Side-chain swaps in a nanobody directed at a bacterial NIPSNAP family protein

The site on this bacterial NIPSNAP family protein posed a problem of mixed chemistry. Its largely helical surface placed charged side chains beside aliphatic and aromatic ones, so a binder had to cover nonpolar patches while leaving nearby charges paired or exposed to water. All structures and outcomes described here were computed, and none was measured experimentally.

Target sequence: MVTCYLKYVIDPYKLNEFEEYGKMWIRLVNKLGGTHQGYFLPHEGANNIAYALFTFPSLAAYEEYRVKMALDAECQEAYKFAEETKCILSYERSFMRPIFE

Starting nanobody sequence: QVQLVETGGGLVQPGGSLRLSCTASGFDFSDDDMTWYRQAPGKQRELVAVIGPLAGGKNYTDSVRGRFTISRDNTKNMVYLQMNSLKPEDTAVYYCNVLEDYSWGQGTQVTVSS

The predicted pose of the binder on its target:
Amino acid sequence: MVTCYLKYVIDPYKLNEFEEYGKMWIRLVNKLGGTHQGYFLPHEGANNIAYALFTFPSLAAYEEYRVKMALDAECQEAYKFAEETKCILSYERSFMRPIFE
Amino acid sequence: QVQLVETGGGLVQPGGSLRLSCTASGFDFSDDDMTWYRQAPGKQRELVAVIGPLAGGKNYTDSVRGRFTISRDNTKNMVYLQMNSLKPEDTAVYYCNVLEDYSWGQGTQVTVSS
């Protein structure tokens, strides 16, 4: 099990657009074989930092997902939405070992 | 902003081959999924091929599968697209990019004509 940990730097004037982006990816990650564990948007503290977590059986499974999603029509629509809105300024991706009960 | 440089385009006859190259200045993409897109006149840009950082994960749009091969050399910060058995419908400007990056370079023109 490996968890992809995403830290986003977002445009604080486009939080609504980023929320829509996150809702798309919760469904798309789950459709394509991952387990999405949510997007976490600013509430208190920094107004431009968000996080997302999702889990795959292995890094190899994650890479397979990435190349499949690149050509998935719904994922391409989500990419177009991010490109048009410019809600994401940058991101950092890390891989973590999850612990569950 | 990523600064990507695409090279290797040109004019070829149907059935011919070209090899496109891509590098980035000021940005190491060795840990990124890398893509080739193309845009024909009057059409939207379309993804052609994708390669993961581990070099074992590759995928292609159906119209080029079996004819095009994406590859990478992370020691040189380079991505390649080998295009074989070229057809007139492959005529387009070709762009490389990091997957989920929305800044585009100038691209390289590929023209397939008899």

Numbering ran sequentially along each chain rather than by an antibody convention. In the starting model, the binder's CDR2 lay along target Glu63 and Val67, while its CDR3 reached Ala70, Tyr79, Ala82 and Glu83. Binder Asp33, in CDR1, paired with target Arg66. Each round altered the running best and was compared with it.

In round 1, introducing E100W gave looser predicted binding. In CDR3, Glu100 had formed a salt bridge with target Arg66 and rested against Tyr79. Tryptophan covered Met69, Ala70, Gln76 and Tyr79 but could not pair with the arginine, and binder Asp33 and Leu99 also lost some packing. In this setting, the added surface apparently did not repay those losses, and the swap was dropped.

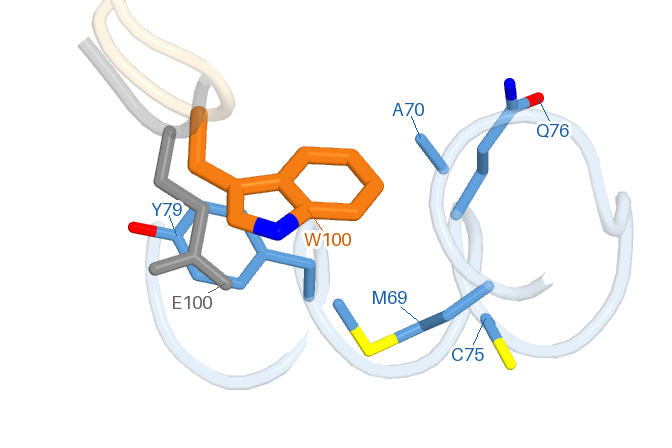
E100W near target Met69, Ala70, Gln76 and Tyr79, with the old side chain in gray, the new one in orange and target residues in blue. In every panel, a dashed line is a polar contact in that particular model; the text follows the consensus of the predictions, so the two can differ.

In round 2, variant A55H showed a gain in computed affinity. Ala55 in CDR2 had only grazed target Glu63, whereas the longer histidine settled against Ala60. The ring probably helped by covering helix surface beyond the reach of a methyl group. This design became the running best.

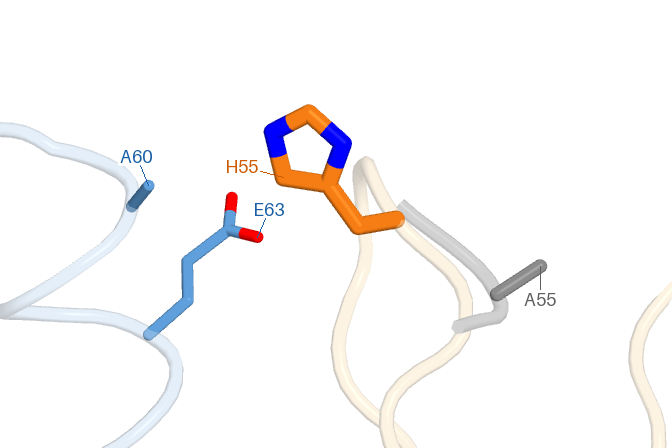
A55H beside target Ala60 and Glu63.

The predicted consequence of V50M+L99W in round 3 was greatly weakened binding. Val50 in CDR2 had sat against target Val67 and Ala70, and Leu99 in CDR3 against Arg66, Met69, Ala70 and Tyr79. The variant could not be placed reliably on the target. Crowding by the larger side chains was plausible, but neither could be blamed individually, and both were discarded.

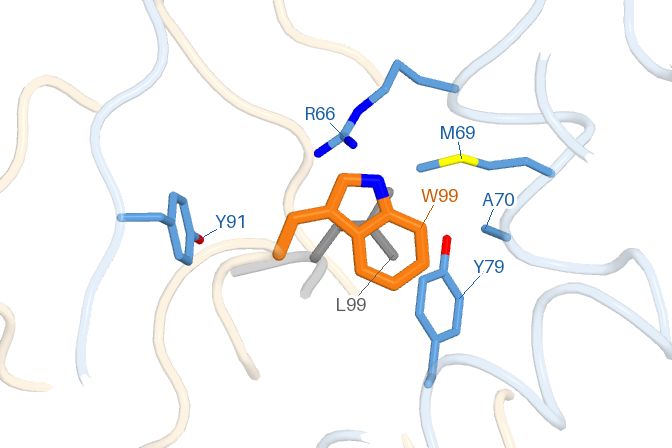
L99W, with the variant laid onto the earlier design's pose, near target Arg66, Met69, Ala70 and Tyr79.

The modelled outcome of N59F+L99R in round 4 was a large loss of binding. Asn59 in CDR2 had hydrogen-bonded to the backbone of target Val67 and packed against Val67 and Leu71. Phenylalanine could not supply that bond, and arginine put a charge where Leu99 had lain beside target Arg66. Either might have been harmful, but the binding geometry was too uncertain to tell, and the pair was rejected.

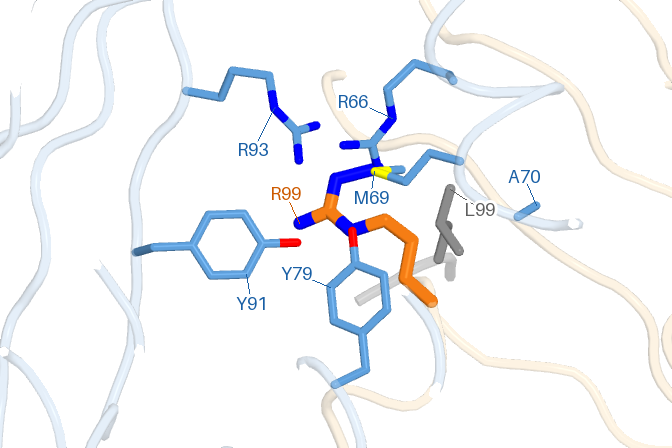
L99R near target Arg66, Met69, Ala70, Tyr79 and Arg93.

On the round 5 prediction, L99Q would make binding weaker. Glutamine still lay against target Arg66, Met69 and Ala70, and it hydrogen-bonded to Tyr79 and to the backbone of Arg66 and Ala70. These bonds presumably failed to offset the cost of taking an amide out of water and losing leucine's nonpolar fit against Tyr79. Leu99 stayed.

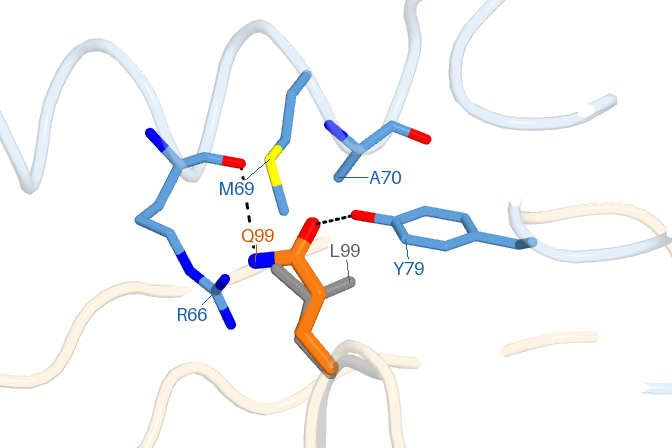
L99Q among target Arg66, Met69, Ala70 and Tyr79.

When G57L+Y102F was introduced in round 6, the model indicated tighter binding. Gly57 in CDR2 had scarcely met target Val67, but leucine lay across Glu63, Glu64 and Val67. In CDR3, phenylalanine kept tyrosine's contacts with Tyr79, Ala82 and Glu83. Hydrogen bonds also appeared from the binder's Gly56 backbone to Glu63 and from its Glu100 to Tyr79. The new leucine packing was a plausible source of the gain, although the swaps were not separated. Both were carried forward.

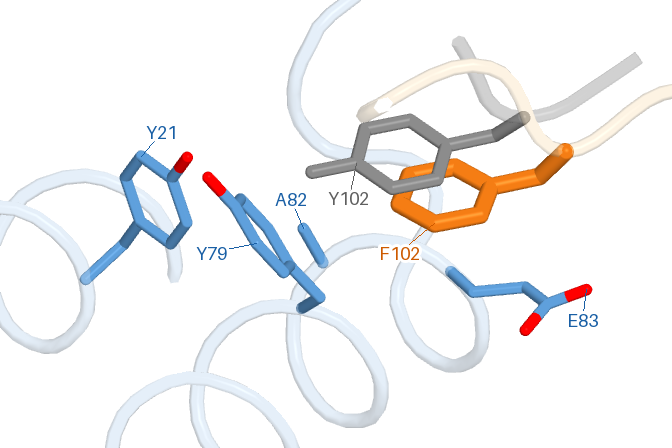
Y102F beside target Tyr21, Tyr79, Ala82 and Glu83.

In round 7, variant L57R+F102Y showed a loss in computed affinity. Arginine retained leucine's contacts and added a salt bridge to target Glu64. Tyrosine touched the same residues as phenylalanine, while binder Glu100 lost its hydrogen bond to Tyr79. An exposed salt bridge competes with water and may have been worth little here, though either swap could have caused the decline. Neither was kept.

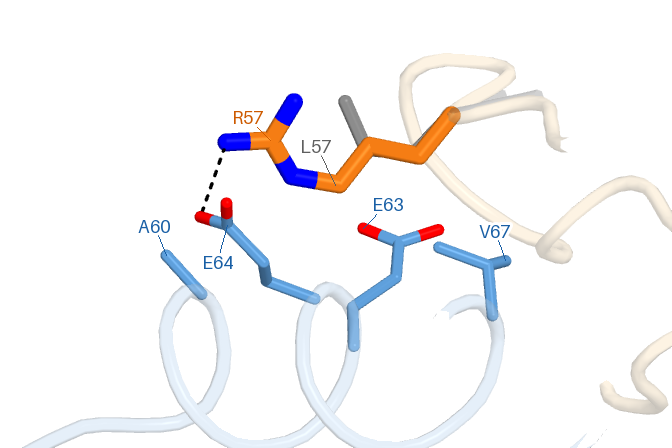
L57R beside target Ala60, Glu63, Glu64 and Val67.

The predicted consequence of D33S+G56R in round 8 was essentially preserved binding. Serine gave up the salt bridge from Asp33 to target Arg66 and hardly reached that residue. Arg56, like glycine, bonded to Glu63 only through its backbone. Binder Pro53 gained packing on Glu63, as did Leu99 and Glu100 on Met69, while the bond from Glu100 to Tyr79 vanished. The salt bridge was thus either dispensable or compensated, and the running best was unchanged.

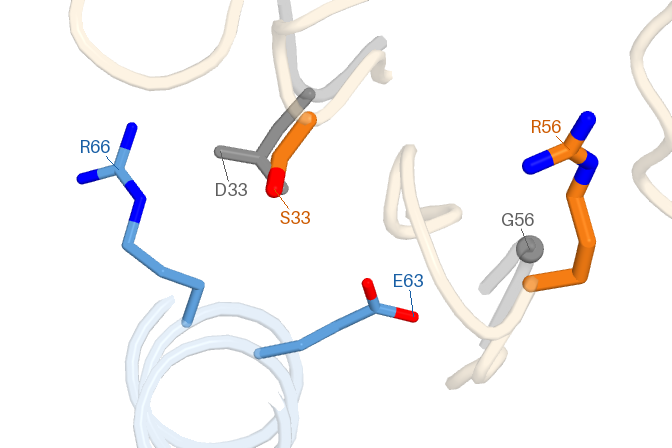
D33S+G56R near target Glu63 and Arg66.

The modelled outcome of D33G+L99R in round 9 was a severe loss of binding. Glycine made no lasting contact in place of the Arg66 salt bridge, and Arg99 kept target Tyr79 but left Ala70. Binder Asp32 found a salt bridge with Arg93, but Asn59 lost its bond to the Val67 backbone. Since the Asp33 bridge had been expendable in round 8, suspicion fell on the arginine, without clearing the glycine. Both were dropped.

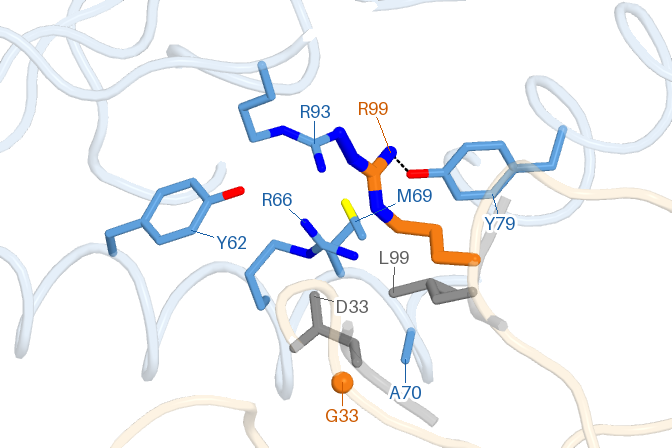
D33G+L99R near target Tyr62, Arg66, Ala70, Tyr79 and Arg93.

On the round 10 prediction, L54I+L99F would make binding weaker. In CDR2, Ile54 kept the backbone bond to target Glu63 but lost leucine's contact with Leu59. Phe99 extended beyond Ala70 and Tyr79 to Arg66 and Met69, while binder Phe102 came away from Tyr79. The rigid ring may have displaced its neighbour, although the pairing left the cause open. The variant was set aside.

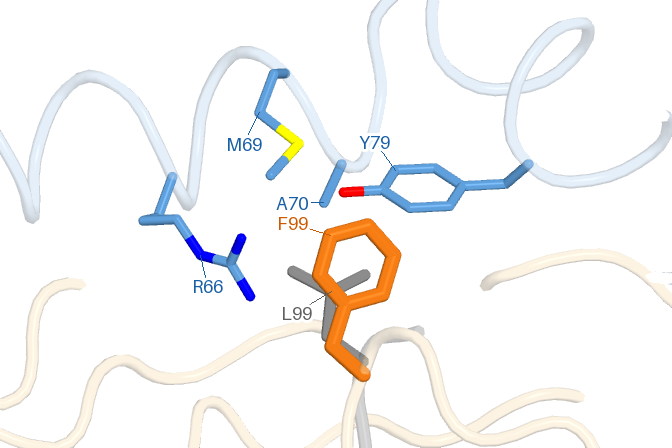
L99F among target Arg66, Met69, Ala70 and Tyr79.

Introducing P53A+L54I in round 11 gave tighter predicted binding. Pro53 had only brushed target Glu63, whereas alanine, which has the backbone NH that proline lacks, hydrogen-bonded to it. Ile54 kept its own backbone bond and now lay against both Leu59 and Tyr62. Binder Leu99 and Glu100 gained Met69, although Glu100 lost its bond to Tyr79 and Asp33 sat near the like-charged Glu63. Removing proline may have let the loop seat isoleucine better than in round 10. The pair entered the running best.

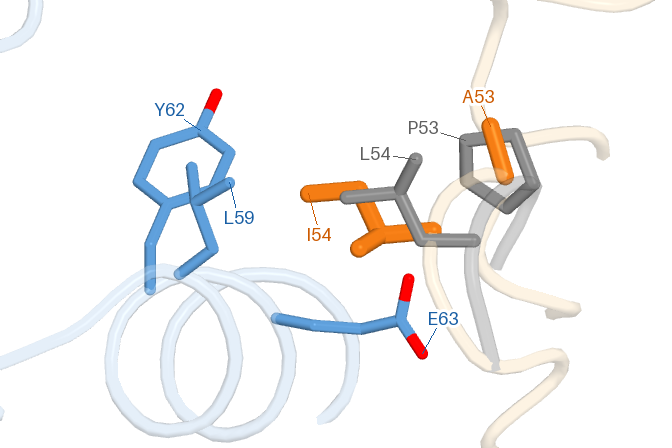
P53A+L54I beside target Leu59, Tyr62 and Glu63.

In round 12, variant L99K showed a loss in computed affinity. Lysine touched only target Arg66, giving up leucine's contacts with Met69, Ala70 and Tyr79. Binder Glu100 shifted from Met69 to Tyr91 and regained its bond to Tyr79. A positive charge seemed poorly suited to a largely nonpolar patch bordered by arginine, and leucine was retained.

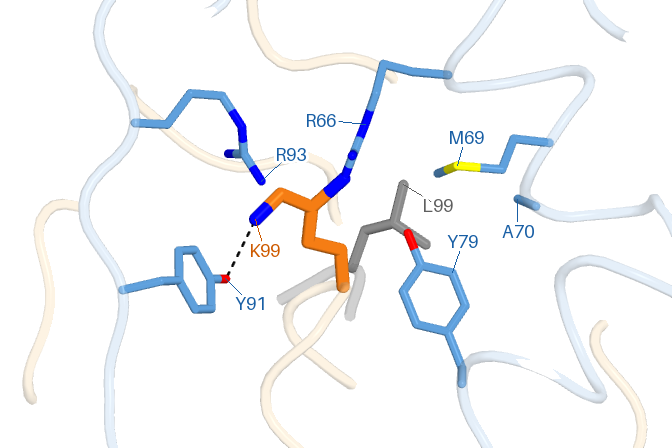
L99K near target Arg66, Met69, Ala70, Tyr79 and Tyr91.

The predicted consequence of I54A+G56A in round 13 was weakened binding. Both positions kept their backbone bonds to target Glu63, but Ala54 fell short of Leu59 and Tyr62. Binder His55 gained packing on Glu63, while Leu99 lost Tyr79 and Glu100 lost Met69. The missing isoleucine bulk was the simplest explanation, though an effect of Ala56 could not be excluded. Neither swap was adopted.

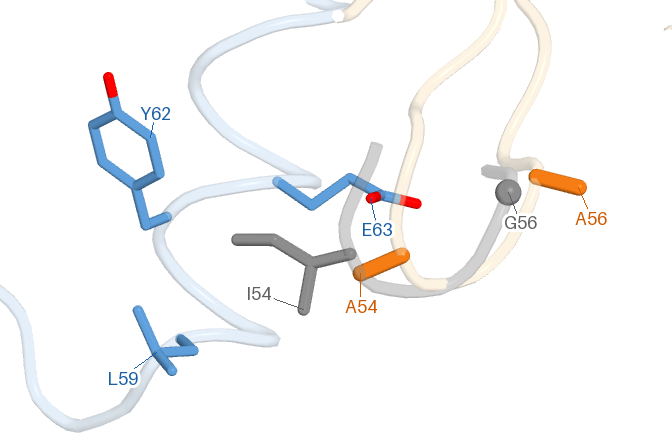
I54A+G56A near target Leu59, Tyr62 and Glu63.

The modelled outcome of G52I in round 14 was a large loss of binding. Gly52 in CDR2 had made only glancing contact with target Glu63 and Val67, and isoleucine pressed against both and against Arg66. Binder Ala53 lost its bond to Glu63 and Asp33 its packing on Arg66, despite new contacts such as framework Tyr37 with target Gln76. Glycine, which stayed, probably allowed the loop a close approach that a branched side chain disturbed.

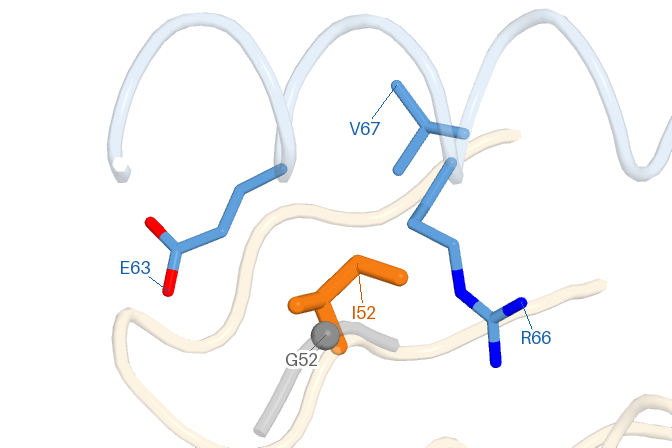
G52I against target Glu63, Arg66 and Val67.

On the round 15 prediction, L57F+F102Y would make binding little different. Phe57 preserved leucine's packing and its backbone bond to target Glu63, and also reached Ala60. Tyr102 kept Glu83 but lost Tyr79 and Ala82. These changes might have cancelled or might each have been minor, and the running best stood.

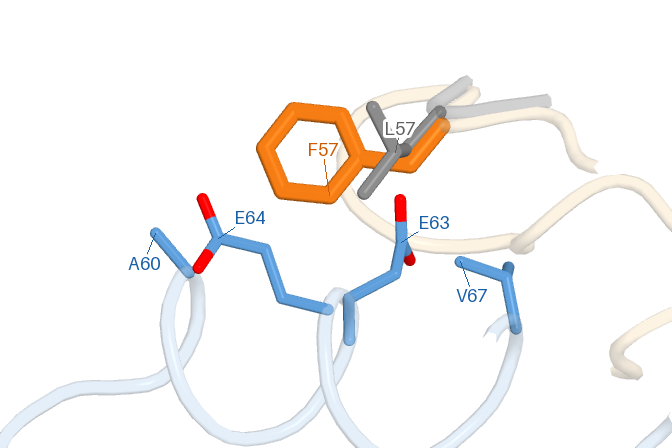
L57F beside target Ala60, Glu63, Glu64 and Val67.

When L57F was introduced alone in round 16, predicted binding held steady. The ring again added target Ala60, while binder Asp33 lost packing on Arg66. Together with round 15, this suggested that the hydroxyl at position 102 mattered little, pointing to position 57 as the likelier driver in rounds 6 and 7. Leu57 remained.

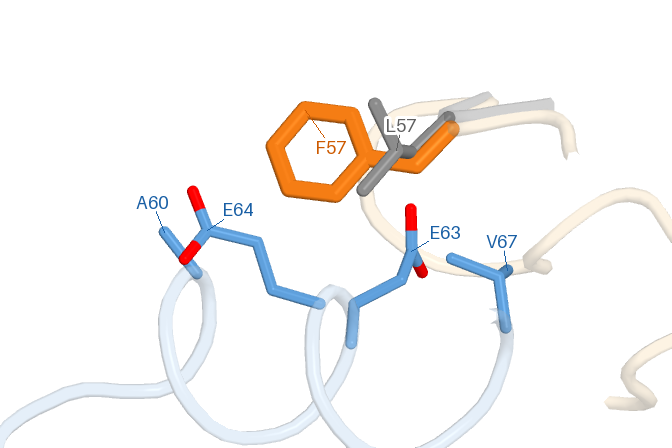
L57F near target Ala60, Glu63, Glu64 and Val67.

In round 17, variant N59Y showed a steep loss in computed affinity. Tyrosine still touched target Val67 but lost asparagine's bond to its backbone and the contact with Leu71. Binder Val50 also left Ala70, and Leu57 lost its Glu63 bond and Val67 packing. As with the phenylalanine of round 4, a ring seemed a poor substitute for the small amide, and Asn59 was kept.

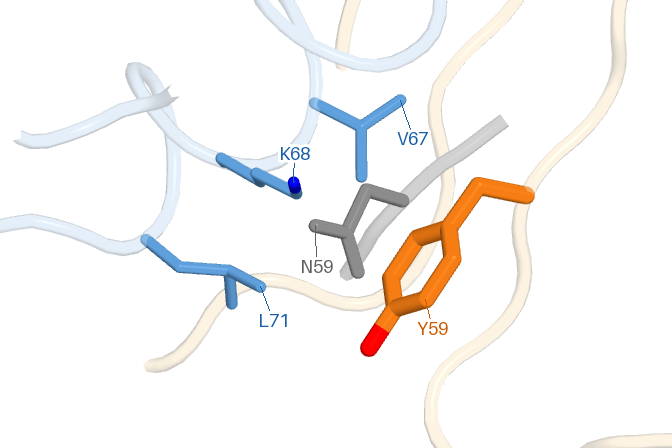
N59Y near target Val67, Lys68 and Leu71.

The predicted consequence of E100W in round 18 was broadly preserved binding. Glu100 by then formed salt bridges with both target Arg66 and Arg93. Tryptophan traded these for packing on Trp25, Ala70, Cys75 and Gln76 while keeping Met69 and Tyr79. Binder Asp101 and Phe102 gained contacts, whereas Ile54 and Leu99 lost some. The broader packing may have balanced the lost charge pairs, though the contacts did not fully explain the difference from round 1. Glu100 stayed.

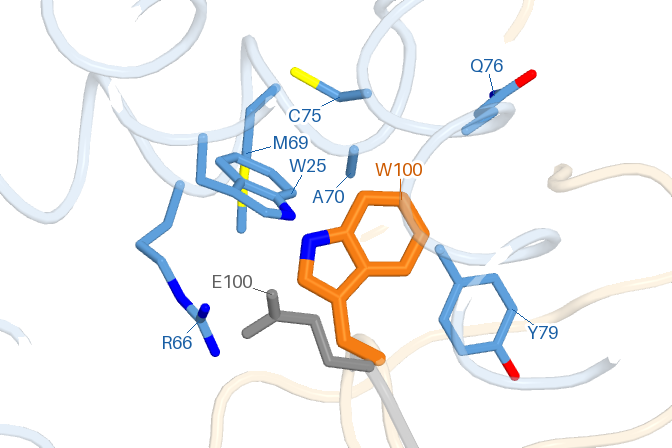
E100W among target Trp25, Arg66, Met69, Ala70, Cys75, Gln76 and Tyr79.

The best design overall came from round 11 and carried P53A, L54I, A55H, G57L and Y102F. Its modelled interface was confidently placed, and it was predicted to bind far better than the starting nanobody.

Final sequence: QVQLVETGGGLVQPGGSLRLSCTASGFDFSDDDMTWYRQAPGKQRELVAVIGAIHGLKNYTDSVRGRFTISRDNTKNMVYLQMNSLKPEDTAVYYCNVLEDFSWGQGTQVTVSS

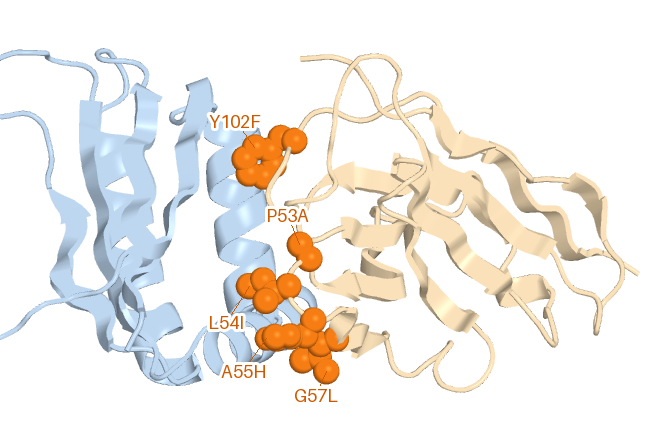
The final complex, with the target in pale blue, the binder in pale orange and side chains that differ from the start as orange spheres.

The predictions favored a CDR2 whose backbone, from binder positions 53 to 57, hydrogen-bonded to target Glu63. That arrangement went with glycine at 52, alanine at 53, isoleucine at 54 against Leu59 and Tyr62, histidine at 55 against Ala60, and leucine or phenylalanine at 57 over Val67. Binder Asn59 supplied a small amide for the Val67 backbone, and Leu99 a medium-sized aliphatic group for Met69, Ala70 and Tyr79. Binder Leu47 and Val50 against Ala70, and Trp104 bonded to Glu83, completed the interface but were never varied alone.

There was more latitude at position 102, where either phenylalanine or tyrosine served, and in the acids facing target Arg66, although glutamate at 100 was never bettered. The models argued against bulk at 52, aromatic rings at 59, and polar, charged or probably aromatic replacements at 99. Extra contacts that came at the expense of the CDR2 backbone bonds or the leucine's fit brought no predicted benefit.